Designing a minibinder against ParB from Halobacteriovorax sp. JY17

The site on this chromosome partitioning protein poses a mixed chemical problem. Exposed aliphatic and aromatic side chains lie among charged and polar ones, so a binder must cover greasy patches without stranding groups that need water or a hydrogen bond. The starting binder, 70 residues long, lays two helices across this surface. All structures and binding effects described here come from computation, not experiment.

Target sequence: MTYHQKNDKIREISLFMLSKAMGNKKEHTHSIGLNGKKYTWVVKTIWELSKDLEPFDFKVSNFSGFNEDCWFGDRFKPTINKVLEHYQKIQNANFDFPIILGEDGRIMDGIHRICKAHLEGKKTIKAVQFIKDPGPDSIEDL

Starting binder: NTFKSSSQKQIKQVKKTHKYLKKEYIKLVKEVKKNPKNKKELEELIKELKELIEVVTKILKELIEEEQRS

Predicted complex (target, then binder):
């Protein structure tokens, strides 16, 4: 095998491994339902738009969603594996990233960080809040 | 730790690709140091492999950051 043939093989193997790892990756989104429509934001865009917002201390006890169904709704069943995926995300959550609130105080990103803080007995975590929500990335009928 | 989320499986697989590429890069650097007849050809291949490693490194960093921001 020539060096060019070997390098082509290395590239082929690497691209196959990456394609397998990334092939079904779903974009992380935040959605709300309002007036018969579903408004959806891409969370990565929300991270970029929130970079210049001033951090503040958010009281974990102010989160109203501990007794709400934030993750499953009617679309997903709370199977053991789905619950374990959320548990893993809670364990891996990193408090160096502020949670992100919409203009109305809803959590747009950071529920797993709030859950981790709650389990650890932390009273506050860092947050940022939009003064005005960014425009959604998509709107669809419910 | 037997359970891995879908994102943890992705990170693990990309880490394997990154490690594989680094091993192959090191092999090519060692071959260039032997002053082979086709040294310039090998240096070009090393440059291409380094660029691929940089792409995979960026993907890995983005996946880890996404996991940490969950």
């Amino acid at each position: 095998m020539t060096y060019h043939q070997k390098n082509d093989k290395i590239r082929e193997i690497s691209l196959f491994m990456l394609s397998k790892a990334m092939g079904n990756k779903k974009e992380h989104t935040h959605s709300i339902g309002l007036n018969g429509k579903k408004y959806t934001w891409v969370v990565k865009t929300i991270w970029e738009l929130s970079k210049d917002l001033e951090p503040f201390d958010f009281k974990v006890s102010n989160f109203s969603g501990f007794n709400e169904d934030c993750w499953f709704g009617d679309r997903f069943k709370p199977t053991i594996n789905k619950v374990l995926e959320h548990y893993q995300k809670i364990q891996n959550a990193n408090f160096d990233f502020p949670i992100i609130l919409g203009e109305d105080g809803r959590i747009m990103d950071g529920i797993h960080r709030i859950c981790k803080a709650h389990l650890e007995g932390k009273k506050t975590i860092k947050a940022v809040q939009f003064i005005k929500d960014p425009g959604p990335d998509s709107i669809e009928d419910l | 730790n037997t359970f891995k989320s879908s994102s943890q499986k992705q990170i693990k697989q990309v880490k394997k690709t990154h490690k594989y590429l680094k091993k192959e890069y090191i092999k090519l650097v060692k071959e260039v140091k032997k002053n082979p007849k086709n040294k310039k050809e090998l240096e070009e291949l090393i440059k291409e492999l380094k660029e691929l490693i940089e792409v995979v490194t960026k993907i890995l960093k983005e996946l880890i950051e996404e996991e940490q921001r969950s």

Replacements are always in the binder, and each variant is built on and compared with the incumbent, the best design so far.

1. K4M is predicted to be neutral. Neither lysine nor methionine at this loop position keeps a lasting hold on the target, which probably explains the indifference. Binder Q10 loses contact with target K25, but the starting design remains the incumbent.

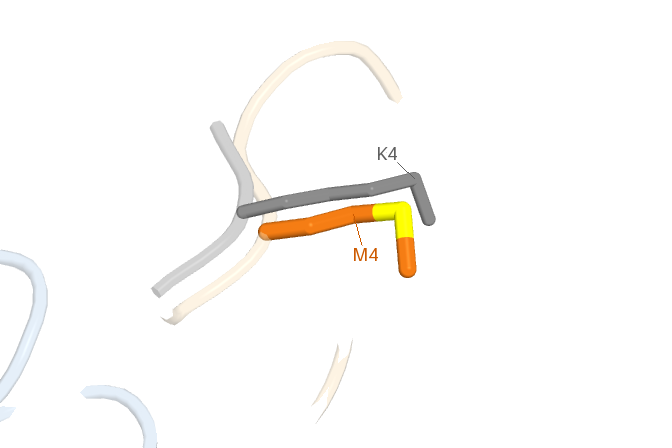
K4M has no target residue near enough to draw; close-ups show the old side chain in gray, the new in orange and target residues in blue. The close-ups each come from a single predicted structure, whose polar contacts are dashed; the text counts only contacts that most of the models share.

2. With E24F and L45F, computed binding drops sharply. In the incumbent, E24 in helix 1 rests against target I10, and L45 in helix 2 against target Y3, H4 and N7. The variant cannot be placed reliably. The rings may be too bulky, though neither can be blamed separately.

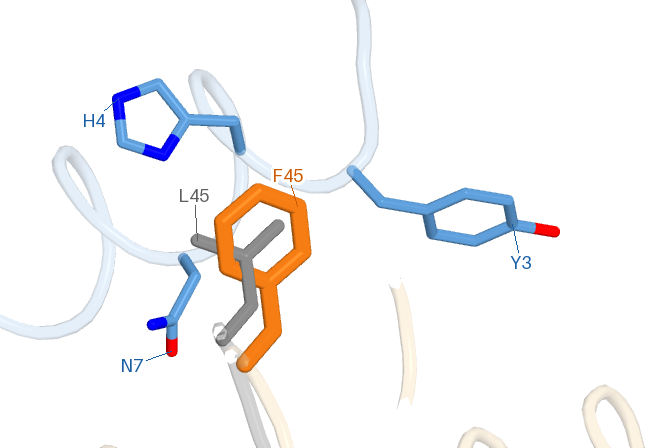
L45F with target Y3, H4 and N7.

3. R69I is predicted to be strongly deleterious. Near the end of helix 2, R69 lies against target W47 and F97 and makes a backbone hydrogen bond with target R113. Isoleucine leaves no dependable model of the complex, perhaps because it lacks the reach and flat, charged tip that suit arginine to aromatic neighbours.

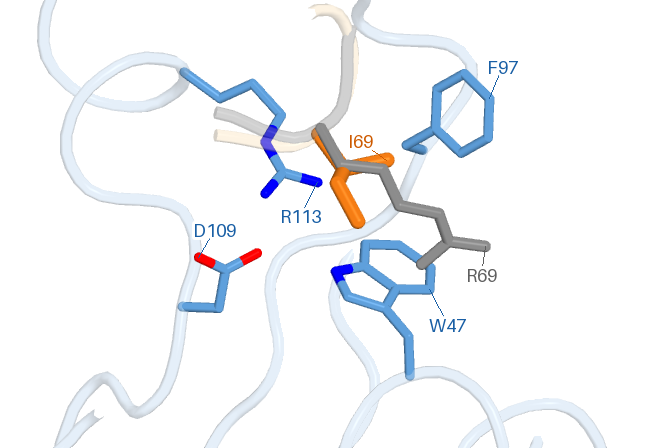
R69I with target W47, F97, D109 and R113.

4. N38A raises computed binding. In the loop between the helices, asparagine only grazes target Y3, whereas alanine settles against it. Binder N35 also gains a hydrogen bond to Y3, and binder E41 comes into contact with it. A small nonpolar side chain seems to let the loop close around the tyrosine. This variant becomes the incumbent.

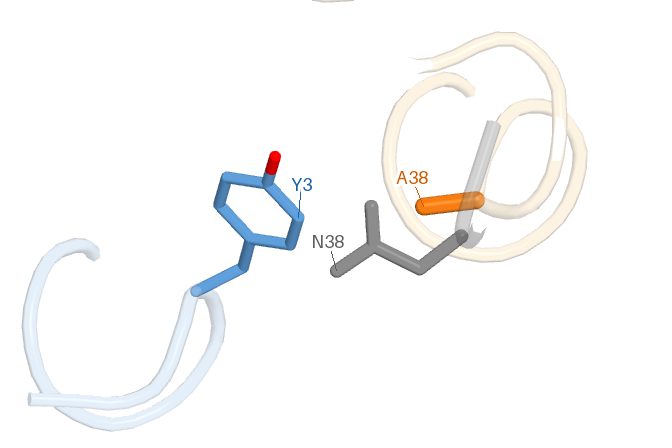
N38A with target Y3.

5. K27E with L52D leaves predicted binding about level. Position 27 in helix 1 stays off the interface. In helix 2, D52 turns leucine's contact with target R11 into a salt bridge, and binder E48 engages target N7 and R11. Binder Y20 gains target M17, but binder T17 loses target L18 and binder S70 loses its bond to target H112. Gains and losses may cancel, and the pair is not kept.

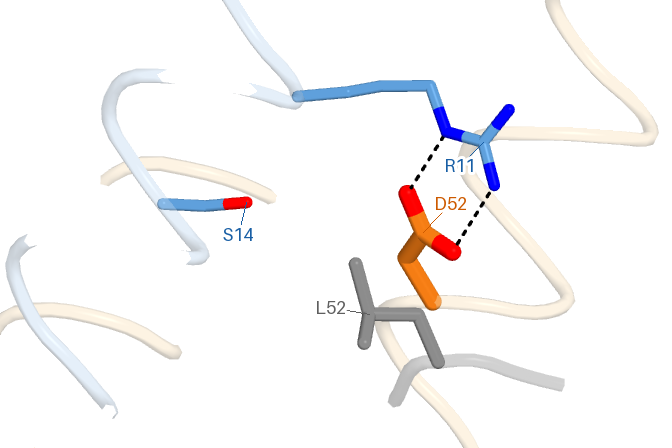
L52D with target R11 and S14.

6. Predicted binding is much weaker with E24D. Glutamate lies against target I10, while the aspartate variant has no reliable bound arrangement. The charge is unchanged, so the shorter reach or aspartate's poorer fit in a helix may be responsible. The result also shows that position 24 is sensitive enough to have accounted for variant 2.

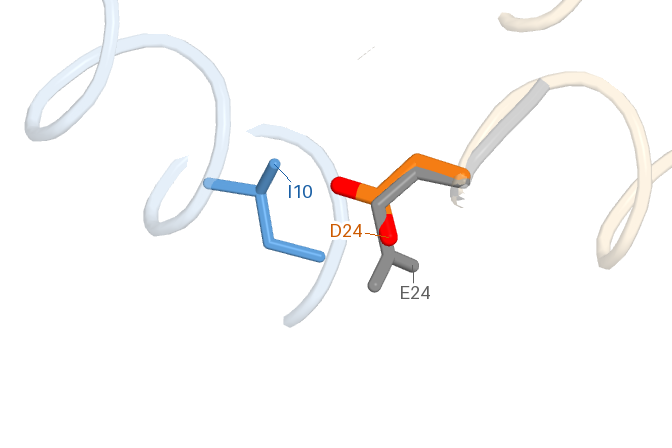
E24D with target I10.

7. N35D makes no appreciable difference to computed binding. Aspartate preserves this loop residue's hydrogen bond to target Y3 and adds some close contact with it. The similarly shaped side chains appear interchangeable here, and the incumbent stands.

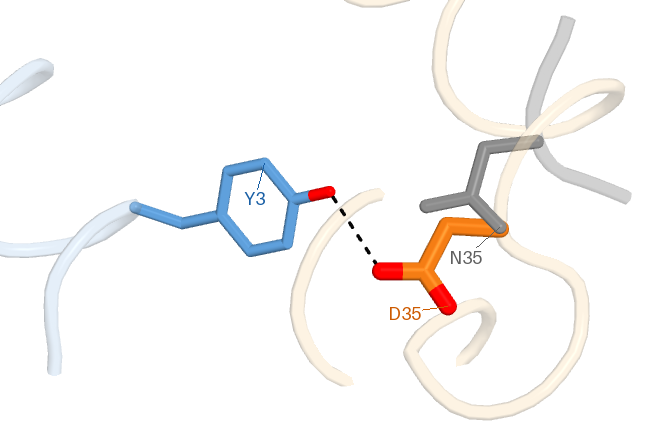
N35D with target Y3.

8. The R69W variant is predicted to bind far more weakly. Arginine contacts target W47 and F97 and bonds through the backbone to target R113, despite the nearby like charge. Tryptophan removes that repulsion, yet its complex is too uncertain to interpret. Together with R69I, this suggests that hydrophobicity cannot substitute for arginine's flexible length or charge.

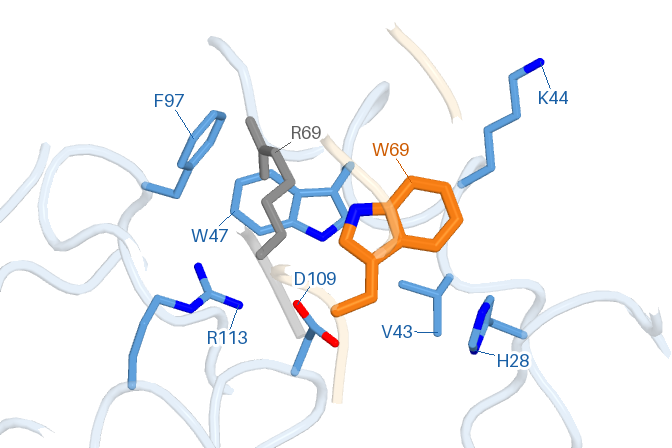
R69W with target residues including K44, W47, F97, D109 and R113.

9. Computed binding goes down with Y20F and L45E. In helix 1, F20 keeps tyrosine's contact with target I10 but loses target I13. E45 hydrogen-bonds to target H4 and still touches N7, but gives up leucine's contact with Y3. Binder N35 and A38 lose Y3 as well. Loosening around that tyrosine is a plausible cause, although the replacements are not separated.

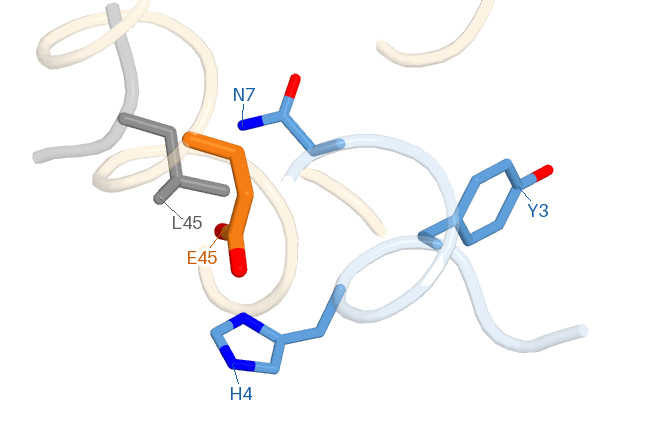
L45E with target Y3, H4 and N7.

10. Q10F with L52T is predicted to be highly deleterious. Q10 in helix 1 hydrogen-bonds to the backbone of target A21 and touches K25, while L52 meets target R11. No trustworthy complex emerges. Phenylalanine cannot make that side-chain bond and threonine is less suited to helices, so either could contribute.

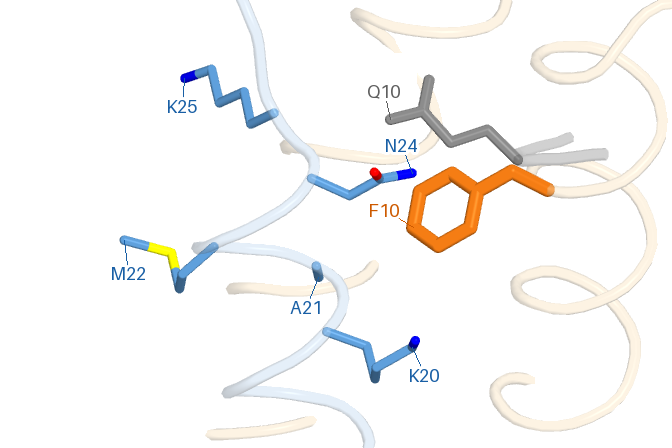
Q10F with target residues including A21, M22 and K25.

11. Predicted binding is essentially unchanged by N35Q. The longer amide loses asparagine's hydrogen bond to target Y3 and only brushes the residue. That bond therefore seems dispensable, and the incumbent keeps N35.

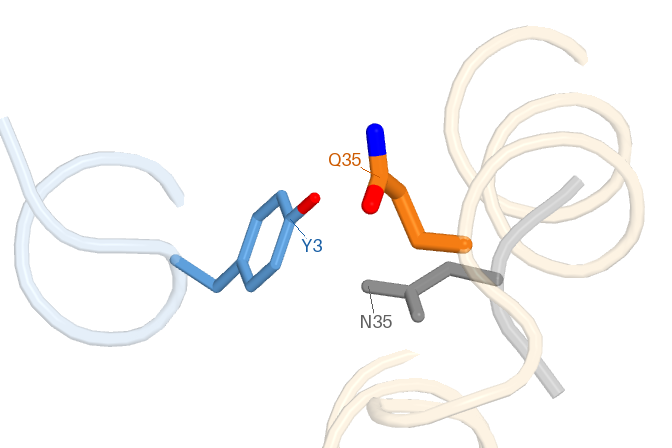
N35Q with target Y3.

12. S6K and T17I together are predicted to be neutral. At the start of helix 1, serine's hydrogen bond to target E85 gives way to a backbone bond, with no salt bridge from the lysine. I17 covers target S14, M17 and L18 just as threonine does, plausibly because both are compact and branched. Binder I59 gains contact with target L18, but the pair is not adopted.

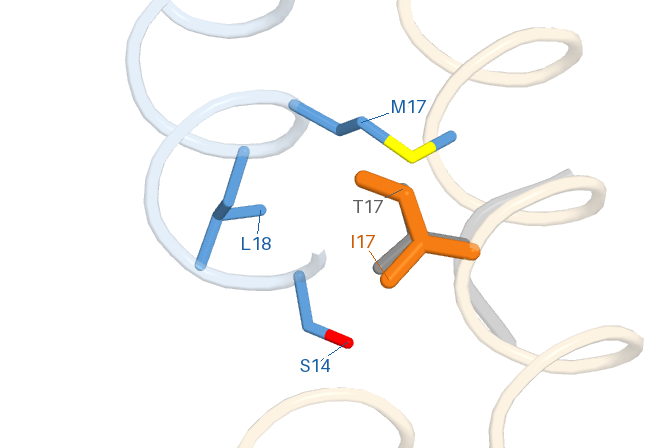
T17I with target S14, M17 and L18.

13. Computed binding falls steeply with Q10K and T17M. The incumbent's Q10 meets target A21 and K25, and its T17 sits against target S14, M17 and L18. The variant's position on the target is unresolved. Lysine may be repelled by K25, or methionine may be too long for a spot that accepts threonine and isoleucine.

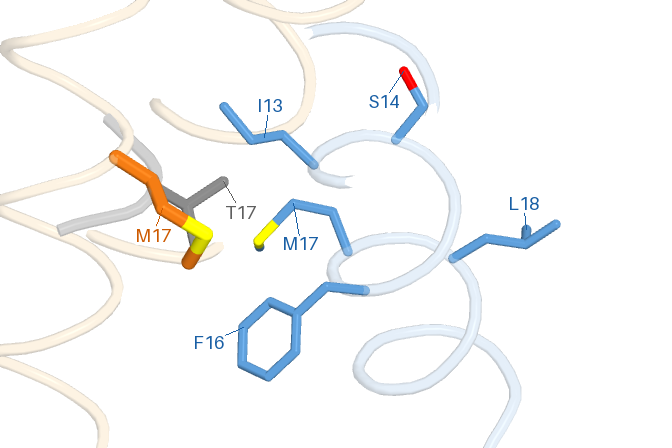
T17M with target residues including S14, M17 and L18.

14. L21W with E62R makes predicted binding far weaker. L21 in helix 1 touches target S14, and E62 in helix 2 forms a salt bridge with target K44. No convincing complex is obtained. Tryptophan could crowd the helix contact and arginine would put like charges together, but their shares of the loss are unknown.

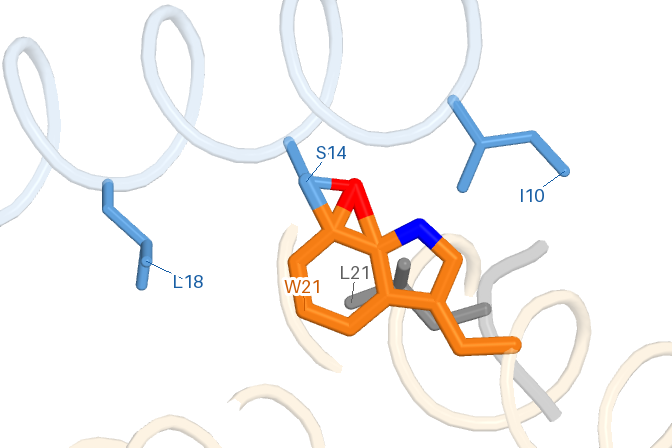
L21W with target I10, S14 and L18.

15. Q8K and Q68N bring a large decline in computed binding. Q8 in helix 1 touches and hydrogen-bonds to target Q88. Q68, late in helix 2, lies against target N94 and F97 and pairs its backbone with that of N94. The variant's binding mode is uncertain. A shorter amide might miss F97, or the added charge at position 8 might be unwelcome.

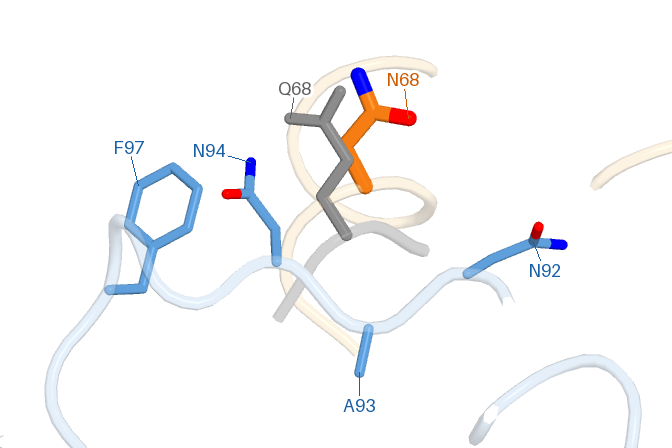
Q68N with target N92, A93, N94 and F97.

16. With Q8V and E54D, the binder is predicted to bind much more tightly. Valine gives up glutamine's hydrogen bond but stays against target Q88, while position 54 in helix 2 remains off the interface. Binder S5 gains backbone and side-chain hydrogen bonds with Q88, and binder E67 forms a salt bridge with target K89. The compact valine may make room for this arrangement, though an indirect contribution from D54 cannot be excluded. Both replacements are kept.

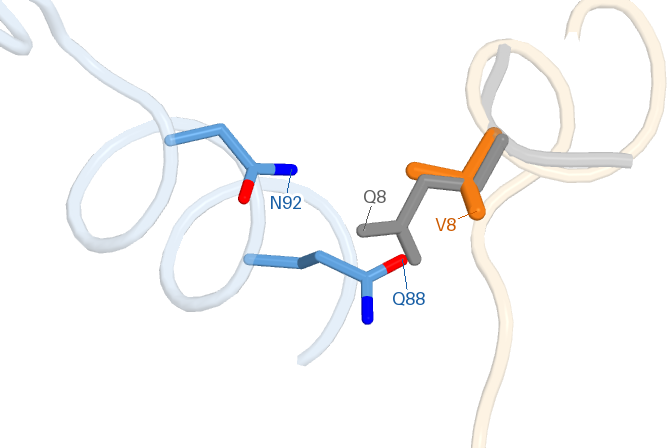
Q8V with target Q88 and N92.

The best design overall carries Q8V, N38A and E54D. Its interface is modelled with confidence, and its predicted binding is far stronger than that of the starting design.

Final binder: NTFKSSSVKQIKQVKKTHKYLKKEYIKLVKEVKKNPKAKKELEELIKELKELIDVVTKILKELIEEEQRS

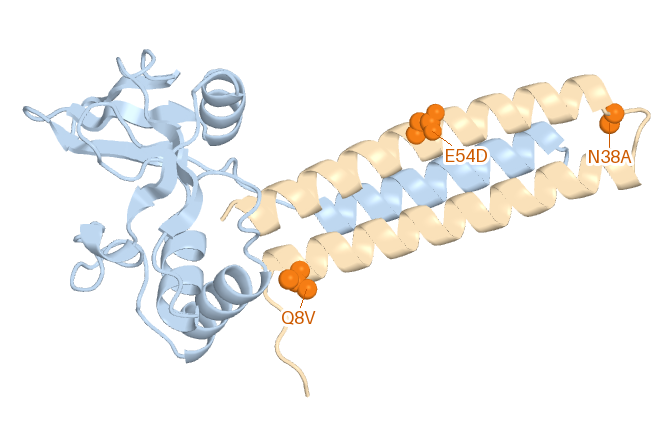
The final complex, with the target in pale blue, the binder in pale orange and side chains that differ from the start as orange spheres.

The predictions favor a binder that encloses target Y3, with a small alanine at position 38 beside L42 and L45. Along helix 1, they favor compact threonine or isoleucine at 17 over target S14, M17 and L18, and glutamate at 24 against target I10. Binder Q10, Y20 and L21 are prudent to keep, although they are changed only in pairs. Near target Q88, the preferred arrangement has a compact nonpolar V8, obtained together with D54, and hydrogen bonds from S5.

In helix 2, the models place aliphatic I59 and L63 over target M22, and acidic E62, E66 and E67 toward target K44, K25 and K89. They favor arginine at 69 against target W47 and F97, with Q68 alongside. Positions 4 and 35 appear tolerant. The clearest things to avoid are shortening E24 and substituting isoleucine or tryptophan for R69. The paired variants also caution against new aromatic bulk in close contacts and positive charge facing the target's lysines.